Nanobody designs against a Mycolicibacterium DUF4265 protein

The target is a DUF4265 domain-containing protein from Mycolicibacterium.

Target sequence: MTRERFDTLGPPPGTRPRGALPMRFEIDTDDEHSWPPANSETLWVLPEPEARTYRVLSIPVLADGIAVNDTVLGEFANDNLMFKGKITSGGHSTIRIFIDHQVEEGILTERIAAIISEVEAAGCTVRRSGWDLIVAVDIPTLDAYEHVYDDCLIPRGEAGELAVESACMTFDT

Starting nanobody, numbered sequentially along the chain: QVQLVESGGGLVQAGGSLRLSCAASGFFIRPPYMAWYRQAPGKEREWVAAIDLFGGEIKYADSVKGRFTISRDNAKNTVYLQMNSLKPEDTAVYYCYVRLTRKYWGQGTQVTVSA

Modelled complex:
């Protein structure tokens, strides 16, 4: 199966949010961009009243330590708005679900759909990266965190169907 | 949680062989990127070999091509480094490395190649 490789992971597909700007987050890649398959990720951000300050709107797939609703510092370099640091947490968390792709044709598709449905039912939102391997998740509240873990991540993880990585965790555990 | 446990290091004469192992636990799936790095005394850590799940691509540093072989056992979630025709300049602490979106490092295993 052929996997697409990217130098930059673009922002979520669909309509640009009103007033949003693309902000580029540099991603450290290993071994000449073999993994992750992008050296940067673009997220939609919304300018804040204070200078060079932005609110993150997009769920990060690759960027580490960032969640939806975070306030971040940005600077323009050659017409590109570049991420320059996190200022404050916005109270959300980001996790990444890695899905076992060593399953029969069609089972992977059904499993991904079921996981997404369960994550959304728990009160979270998802972002697909174009890779079946990674589903990025925005967790807006402690309640959503508890539901998504109890109803989806723990049972499926114990069944060997997925692994979870905490990219940005705001809730005490 | 995620743990990387290296083994197989030791003392060996030049021209000899060693096989390093790294058992990765706390992963249910095969990690998309696994690698070996090494660090000689007084030097920066350097990449040695990598295996990329997505393309099945295996890469080696020029200094080890033809002598070292990286492989993985998917059933045990273990990566190996077979080191043949060892030279004194291969002496280093060897580190297992795994990457999802975060980076995971082992504690290292010493390889010493005597003349």
């Amino acid at each position: 199966m052929t996997r697409e490789r990217f130098d930059t992971l673009g922002p979520p597909p669909g309509t640009r949010p009103r007033g949003a700007l693309p902000m580029r987050f540099e991603i450290d890649t290993d071994d000449e961009h073999s993994w992750p398959p992008a050296n940067s990720e673009t997220l939609w951000v919304l300018p804040e009243p204070e200078a060079r300050t932005y609110r993150v709107l997009s769920i990060p797939v690759l960027a580490d330590g960032i969640a939806v609703n975070d306030t971040v510092l940005g600077e323009f370099a050659n017409d590109n708005l570049m991420f320059k640091g996190k200022i404050t947490s916005g109270g959300h968390s980001t996790i990444r679900i890695f899905i076992d792709h060593q399953v029969e044709e069609g089972i992977l598709t059904e499993r991904i759909a079921a996981i997404i449905s369960e994550v959304e039912a728990a009160g979270c939102t998802v972002r697909r990266s174009g890779w079946d391997l990674i589903v990025a998740v925005d967790i807006p509240t402690l309640d959503a965190y508890e539901h998504v873990y109890d109803d989806c991540l723990i049972p499926r993880g114990e069944a060997g169907e997925l692994a979870v990585e905490s990219a940005c965790m705001t809730f005490d555990t | 949680q995620v743990q990387l446990v290296e083994s197989g290091g030791g003392l060996v004469q030049a021209g000899g062989s060693l096989r390093l192992s790294c058992a990765a636990s706390g992963f249910f799936i095969r990690p998309p990127y696994m690698a070996w790095y090494r660090q000689a005394p007084g030097k920066e850590r350097e990449w040695v070999a990598a295996i990329d799940l997505f393309g099945g691509e295996i890469k080696y540093a020029d200094s080890v091509k033809g002598r070292f072989t990286i492989s993985r056992d998917n059933a045990k979630n273990t990566v190996y480094l077979q080191m043949n025709s060892l030279k004194p300049e291969d002496t280093a602490v060897y580190y297992c490395y795994v990457r999802l979106t975060r980076k995971y490092w082992g504690q290292g295993t010493q390889v010493t190649v005597s003349a």

All structures and binding changes here are computed predictions, not measurements.

Q: Design 1 makes the change p.Thr101Ile in the binder's CDR3, where threonine hydrogen-bonds to target Arg96 and Glu165. Would this be a step backward?

A: No, a predicted step forward, and it becomes the current lead. Ile101 keeps the backbone bond to Glu165 and packs against target Trp35, Pro36, Leu62, Arg96 and Phe98. This largely nonpolar pocket probably favors a hydrocarbon side chain over a hydroxyl.

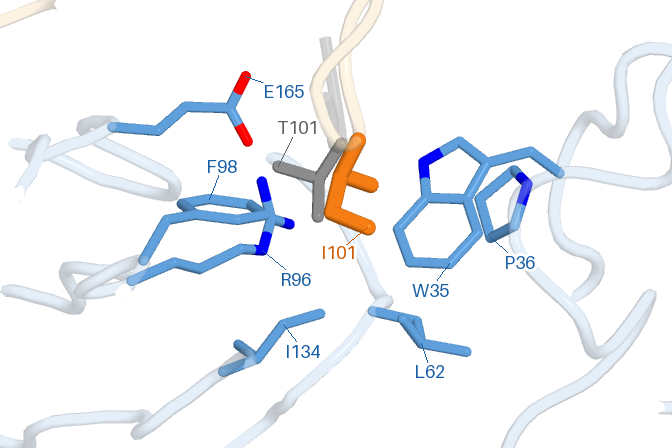
The p.Thr101Ile change among target Trp35, Leu62, Arg96 and Phe98, with the old side chain gray, the new one orange and target residues blue. Here and below, any dashes link polar atoms that lie close in one sampled model; the description keeps to bonds found in a majority of the models.

Q: Design 2 pairs p.Leu53Glu in CDR2 with p.Ile101Phe. Leu53 bonds through its backbone to target Gln102, and Ile101 occupies the pocket. True or false: the pair makes a weaker binder.

A: True, predicted binding is far weaker, with no reliable placement on the target. The ring may crowd the pocket or the new charge may be unwelcome, but neither change is tested alone.

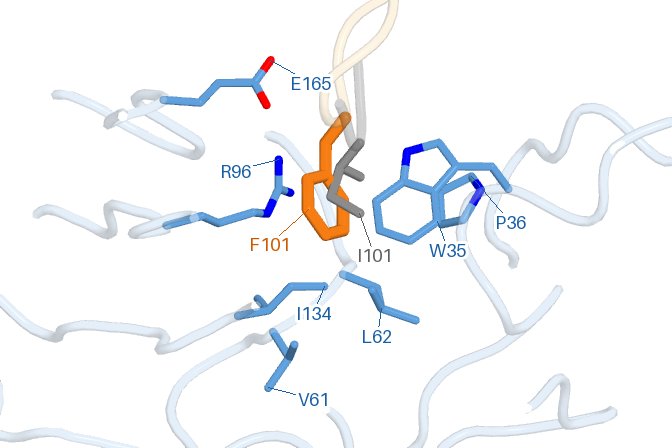
The p.Ile101Phe change with target Trp35, Pro36, Leu62 and Ile134.

Q: Design 3 combines p.Phe54Val in CDR2 and p.Lys103Phe in CDR3. Phe54 rests against target Arg3, Trp35 and Leu133, while Lys103 forms a salt bridge with target Asp28. Is binding lost?

A: No, it is predicted to be roughly preserved, and the current lead stays. The binder shifts, Val54 only grazes target Gln102, and Phe103 lies against target Asp28, Thr29, Asp30, Trp35 and Pro36. Packing gained at one site may offset losses at the other.

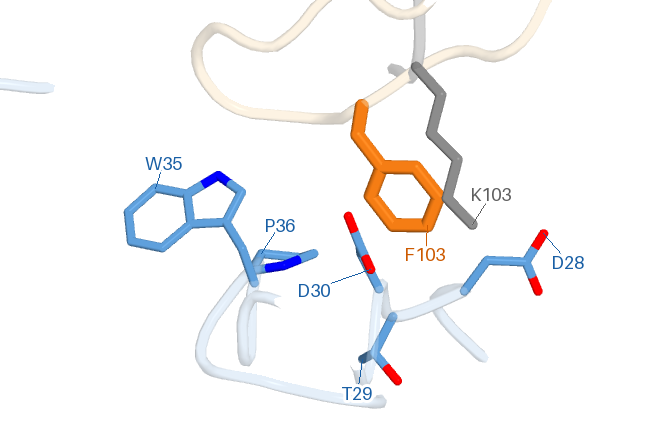
The p.Lys103Phe change with target Asp28, Asp30 and Trp35.

Q: Design 4 brings p.Phe27Arg in CDR1 and p.Arg102Tyr in CDR3. Phe27 touches target Ile154, and Arg102 pairs with target Asp64 and bonds to the backbone of target residues 165 to 167. Would these changes set the binder back?

A: Yes, modelled binding worsens. In a shifted pose, Arg27 hydrogen-bonds to target Tyr145 and Tyr102 to Asp64. Losing the salt bridge could matter, as could losing the Ile154 contact.

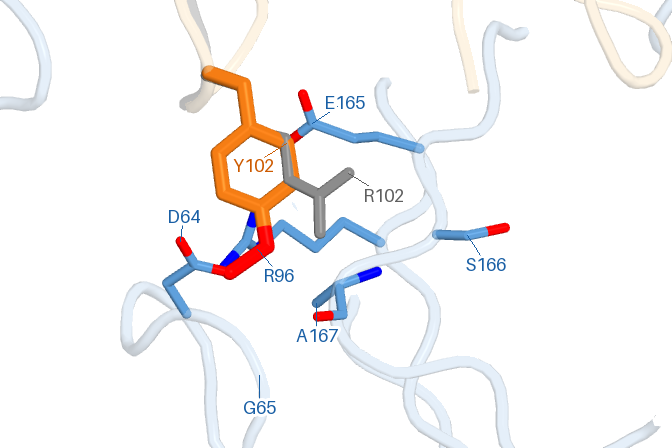
The p.Arg102Tyr change with target Asp64, Glu165 and Ala167.

Q: Design 5 carries p.Phe54Ser alone, replacing the ring that meets target Arg3, Trp35 and Leu133. True or false: this weakens the binder.

A: True, it is predicted to be weaker. Ser54 makes no lasting contact. As with valine, the side chain seems too short to reach this patch, and here there is no Phe103 to compensate.

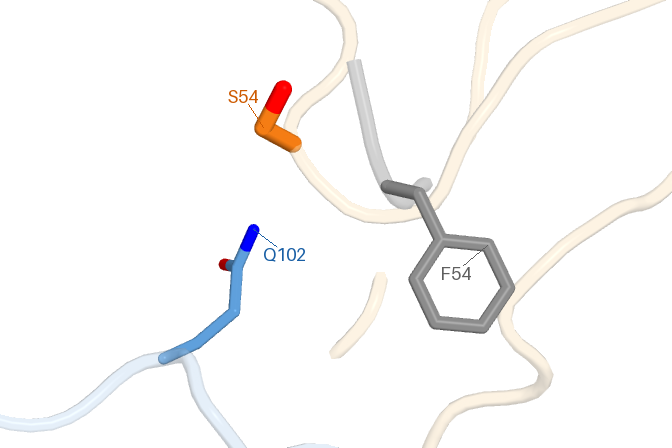
The p.Phe54Ser change near target Gln102, with the old binder laid onto the new pose.

Q: Design 6 combines p.Tyr33His in CDR1, p.Leu53Tyr and p.Tyr104Lys in CDR3. Binder Tyr33 hydrogen-bonds to target His33, Leu53's backbone to target Gln102, and Tyr104 to target Glu165. Does binding suffer?

A: Yes, predicted binding declines steeply, and no dependable pose emerges. Disturbing all three loops may be too much, but the loss cannot be assigned to any one change.

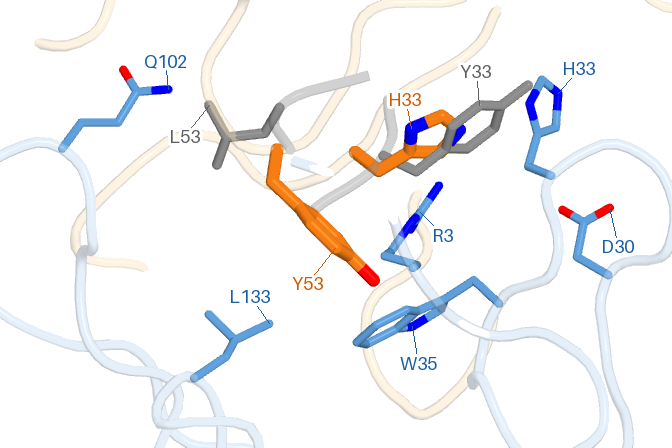
The p.Leu53Tyr and p.Tyr33His changes near target His33, Trp35 and Gln102, with the variant laid onto the earlier pose.

Q: Design 7 has p.Pro31Asn and p.Tyr33Asn in CDR1, plus p.Ile101Thr. Pro31 has no stable contact, Tyr33 bonds to target His33, and Ile101 sits in the pocket. Would this be a step backward?

A: Yes, binding is expected to worsen. Asn31 brushes target Gln102, and Asn33 touches His33 without the hydrogen bond. Thr101 regains its polar bonds but leaves target Trp35, Pro36 and Leu62. That agrees with design 1, although the asparagines may contribute.

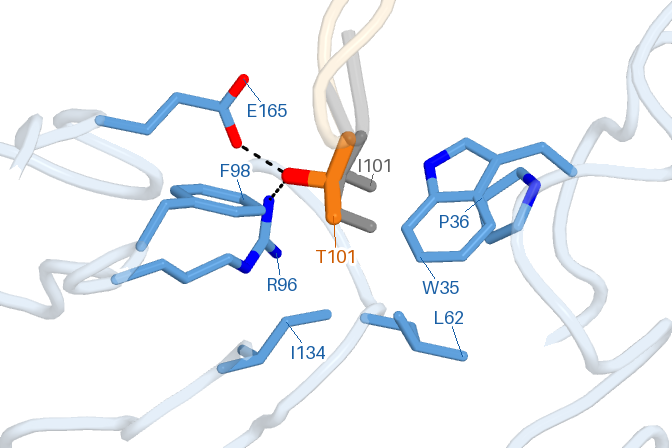
The p.Ile101Thr change with target Leu62, Arg96, Phe98 and Glu165.

Q: Design 8 makes only p.Phe54Tyr, adding a hydroxyl to the ring beside target Arg3, Trp35 and Leu133. True or false: the binder becomes weaker.

A: True, according to the prediction. Tyr54 touches target His101 and Leu133 but loses Arg3 and Trp35. With these neighbors in the loop, its hydroxyl finds no partner on the target, which may leave the lost packing unrepaid.

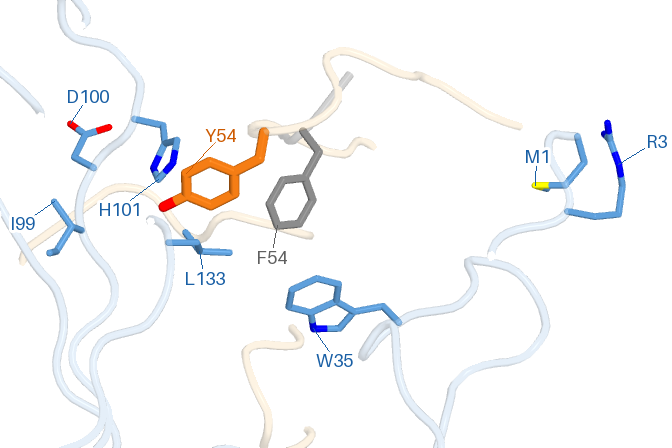
The p.Phe54Tyr change with target Arg3, Trp35, His101 and Leu133.

Q: Design 9 joins p.Phe28Asp in CDR1 with p.Tyr97Phe and p.Tyr104Leu in CDR3. Phe28 lightly touches target Ala163, Tyr97 grazes target Asp30, and Tyr104 bonds to target Glu165. Is binding lost?

A: Yes, modelled binding falls sharply. The pose moves, and Asp28 of the binder bonds to target Tyr149 and Ser166, while Phe97 and Leu104 make no consistent contact. Removing two hydroxyls near target acids may hurt, as may the new charge.

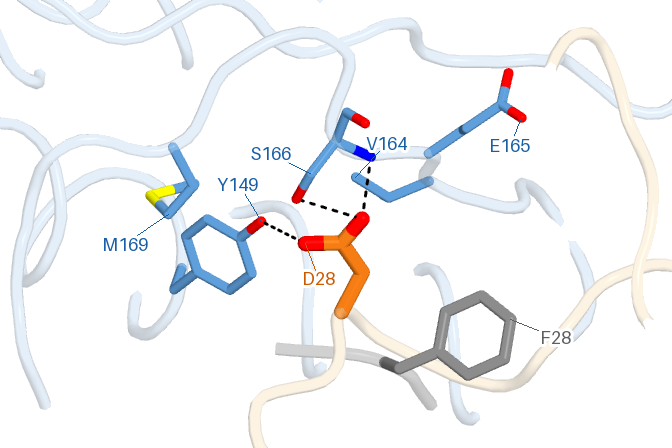
The p.Phe28Asp change with target Tyr149, Val164 and Ser166, with the old binder laid onto the new pose.

Q: Design 10 makes p.Tyr97Asn, where the tyrosine only just reaches target Asp30. Would that be a step backward?

A: Yes, predicted binding worsens. Asn97 has no firm contact, and binder Ile101 loses its packing on target Trp35. The tyrosine may help position CDR3, since its own light contact explains little.

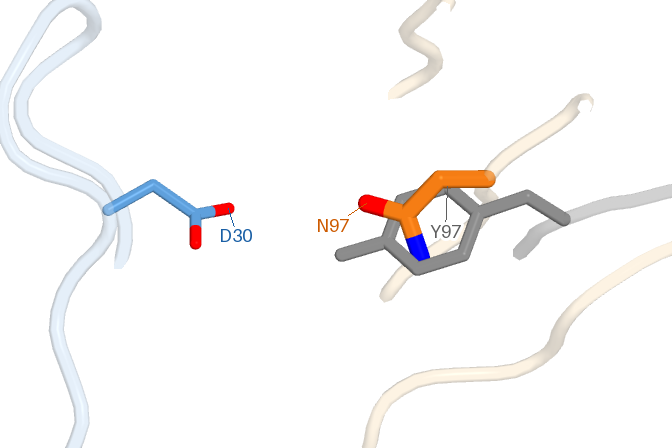
The p.Tyr97Asn change with target Asp30.

Q: Design 11 combines p.Arg30Tyr in CDR1, p.Tyr97Gly and p.Ile101Met. Arg30 forms a salt bridge with target Asp100, Tyr97 skims target Asp30, and Ile101 lies in the pocket. True or false: these make a weaker binder.

A: True, it is computed to be weaker. Tyr30 lies against target Gly157, Glu158 and Gly160, Gly97 loses touch, and binder Lys103 loses its salt bridge. Met101 keeps the pocket contacts and adds target Ile134, so the cost may lie elsewhere, perhaps again at position 97.

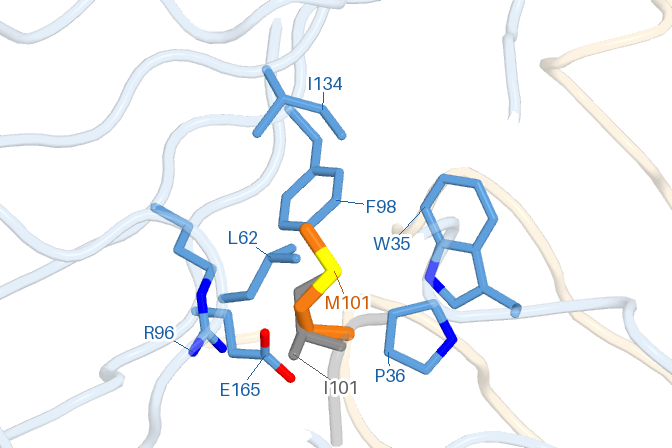
The p.Ile101Met change with target Trp35, Leu62, Phe98 and Ile134.

Q: Design 12 makes p.Phe27His, replacing the ring that rests on target Ile154. Is binding lost?

A: Yes, it declines in the prediction. His27 makes no persistent contact. A more polar ring may suit this nonpolar helix residue less well, with nothing else taking its place there.

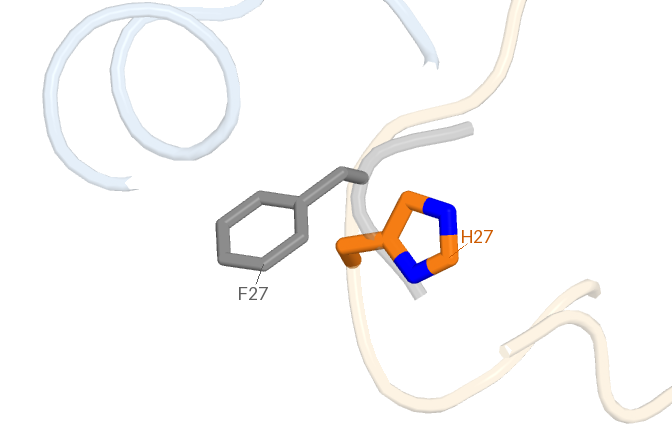
The p.Phe27His change, with the old binder laid onto the new pose and no target residue close enough to draw.

Q: Design 13 alters CDR2 with p.Leu53Ser, p.Phe54Tyr and p.Gly55Tyr. Leu53's backbone bonds to target Gln102, Phe54 meets target Arg3, Trp35 and Leu133, and Gly55 has no regular contact. Would this set the binder back?

A: No, it is a predicted advance and becomes the current lead, keeping all three changes. Ser53 bonds to target His101. Tyr54 retains the phenylalanine's contacts, adds target His101 and Trp131, and hydrogen-bonds to target Asp132. Tyr55 spreads over target Arg3, Glu4, Arg5, Trp35 and Pro37 and bonds to Trp131. Since Tyr54 alone fared worse, its new neighbors probably supply the gain or help seat it.

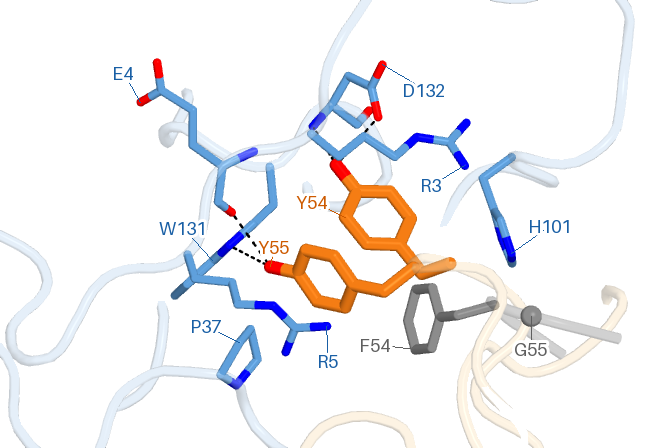
The p.Phe54Tyr and p.Gly55Tyr changes with target Arg3, Arg5, Trp131 and Asp132.

Q: Design 14 pairs p.Phe27Lys with p.Ile29Phe in CDR1. Phe27 now only brushes target Ala163, while Ile29 packs against target Phe98, Asp100 and Leu162. True or false: the pair weakens the binder.

A: False, predicted binding strengthens, and this becomes the current lead. Neither new side chain holds a contact, and binder Arg30 loses its salt bridge. However, binder Phe28 gains packing on target Ile154, Gly157 and Ala163. The benefit seems indirect, perhaps a rearranged loop, and cannot be credited to either change alone.

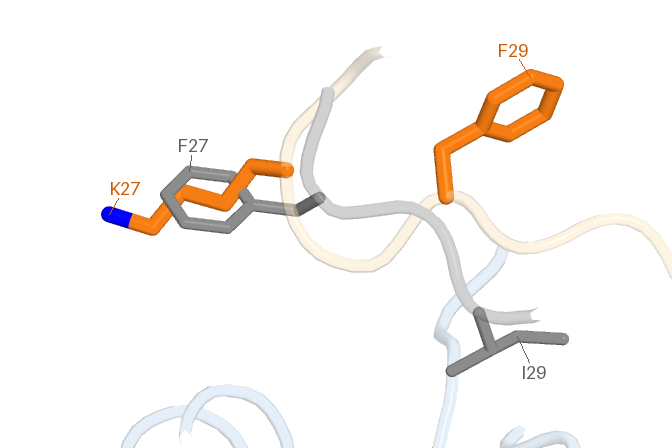
The p.Ile29Phe and p.Phe27Lys changes, with the old binder laid onto the new pose and no target residue close enough to draw.

Q: Design 15 makes p.Phe28Tyr. Phe28 nestles against target Leu153, Ile154, Gly157, Ala163 and Val164, with a backbone bond to Val164. Is binding lost?

A: Yes, modelled binding declines. Tyr28 leaves that site and only skims target Gly160 and Leu162. The snug, nonpolar surface probably accommodates a hydroxyl poorly.

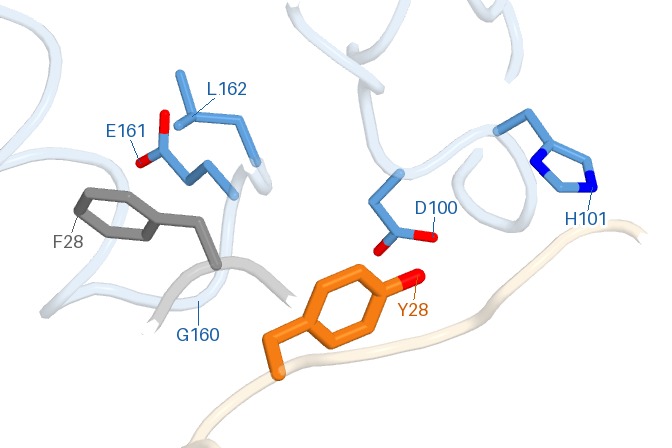
The p.Phe28Tyr change near target Gly160 and Leu162, with the old binder laid onto the new pose.

The best overall is design 14, predicted to bind far better than the start, with a confidently modelled interface. It carries p.Phe27Lys, p.Ile29Phe, p.Leu53Ser, p.Phe54Tyr, p.Gly55Tyr and p.Thr101Ile.

Its sequence: QVQLVESGGGLVQAGGSLRLSCAASGKFFRPPYMAWYRQAPGKEREWVAAIDSYYGEIKYADSVKGRFTISRDNAKNTVYLQMNSLKPEDTAVYYCYVRLIRKYWGQGTQVTVSA

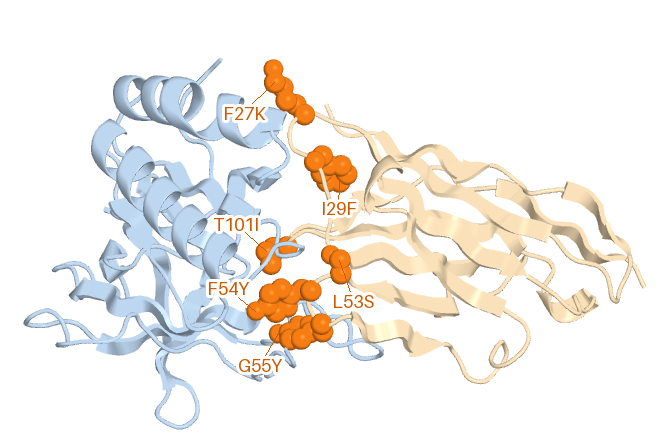
The whole final complex, with the target pale blue, the binder pale orange and side chains that differ from the start as orange spheres.

The predictions favor a binder that covers three patches. Position 101 suits isoleucine, an aliphatic side chain for the pocket formed by target Pro36, Leu62, Arg96 and Phe98. Position 28 suits phenylalanine against target Leu153, Ile154 and Val164. Positions 54 and 55 suit tyrosines, introduced together with Ser53, that pack around target Arg3 and Trp35 and bond to Asp132 and Trp131.

Around these, the favored design meets target acids with positive charges and hydroxyls: binder Arg99 and Tyr97 at Asp30, Arg102 at Asp64, Lys103 at Asp28, and Tyr104 at Glu165. The predictions argue against threonine at 101, tyrosine at 28, shortening Tyr97, and serine or an unaccompanied tyrosine at 54. They also favor judging CDR1 and CDR2 changes in combination, because a residue's value appears to depend on its neighbors.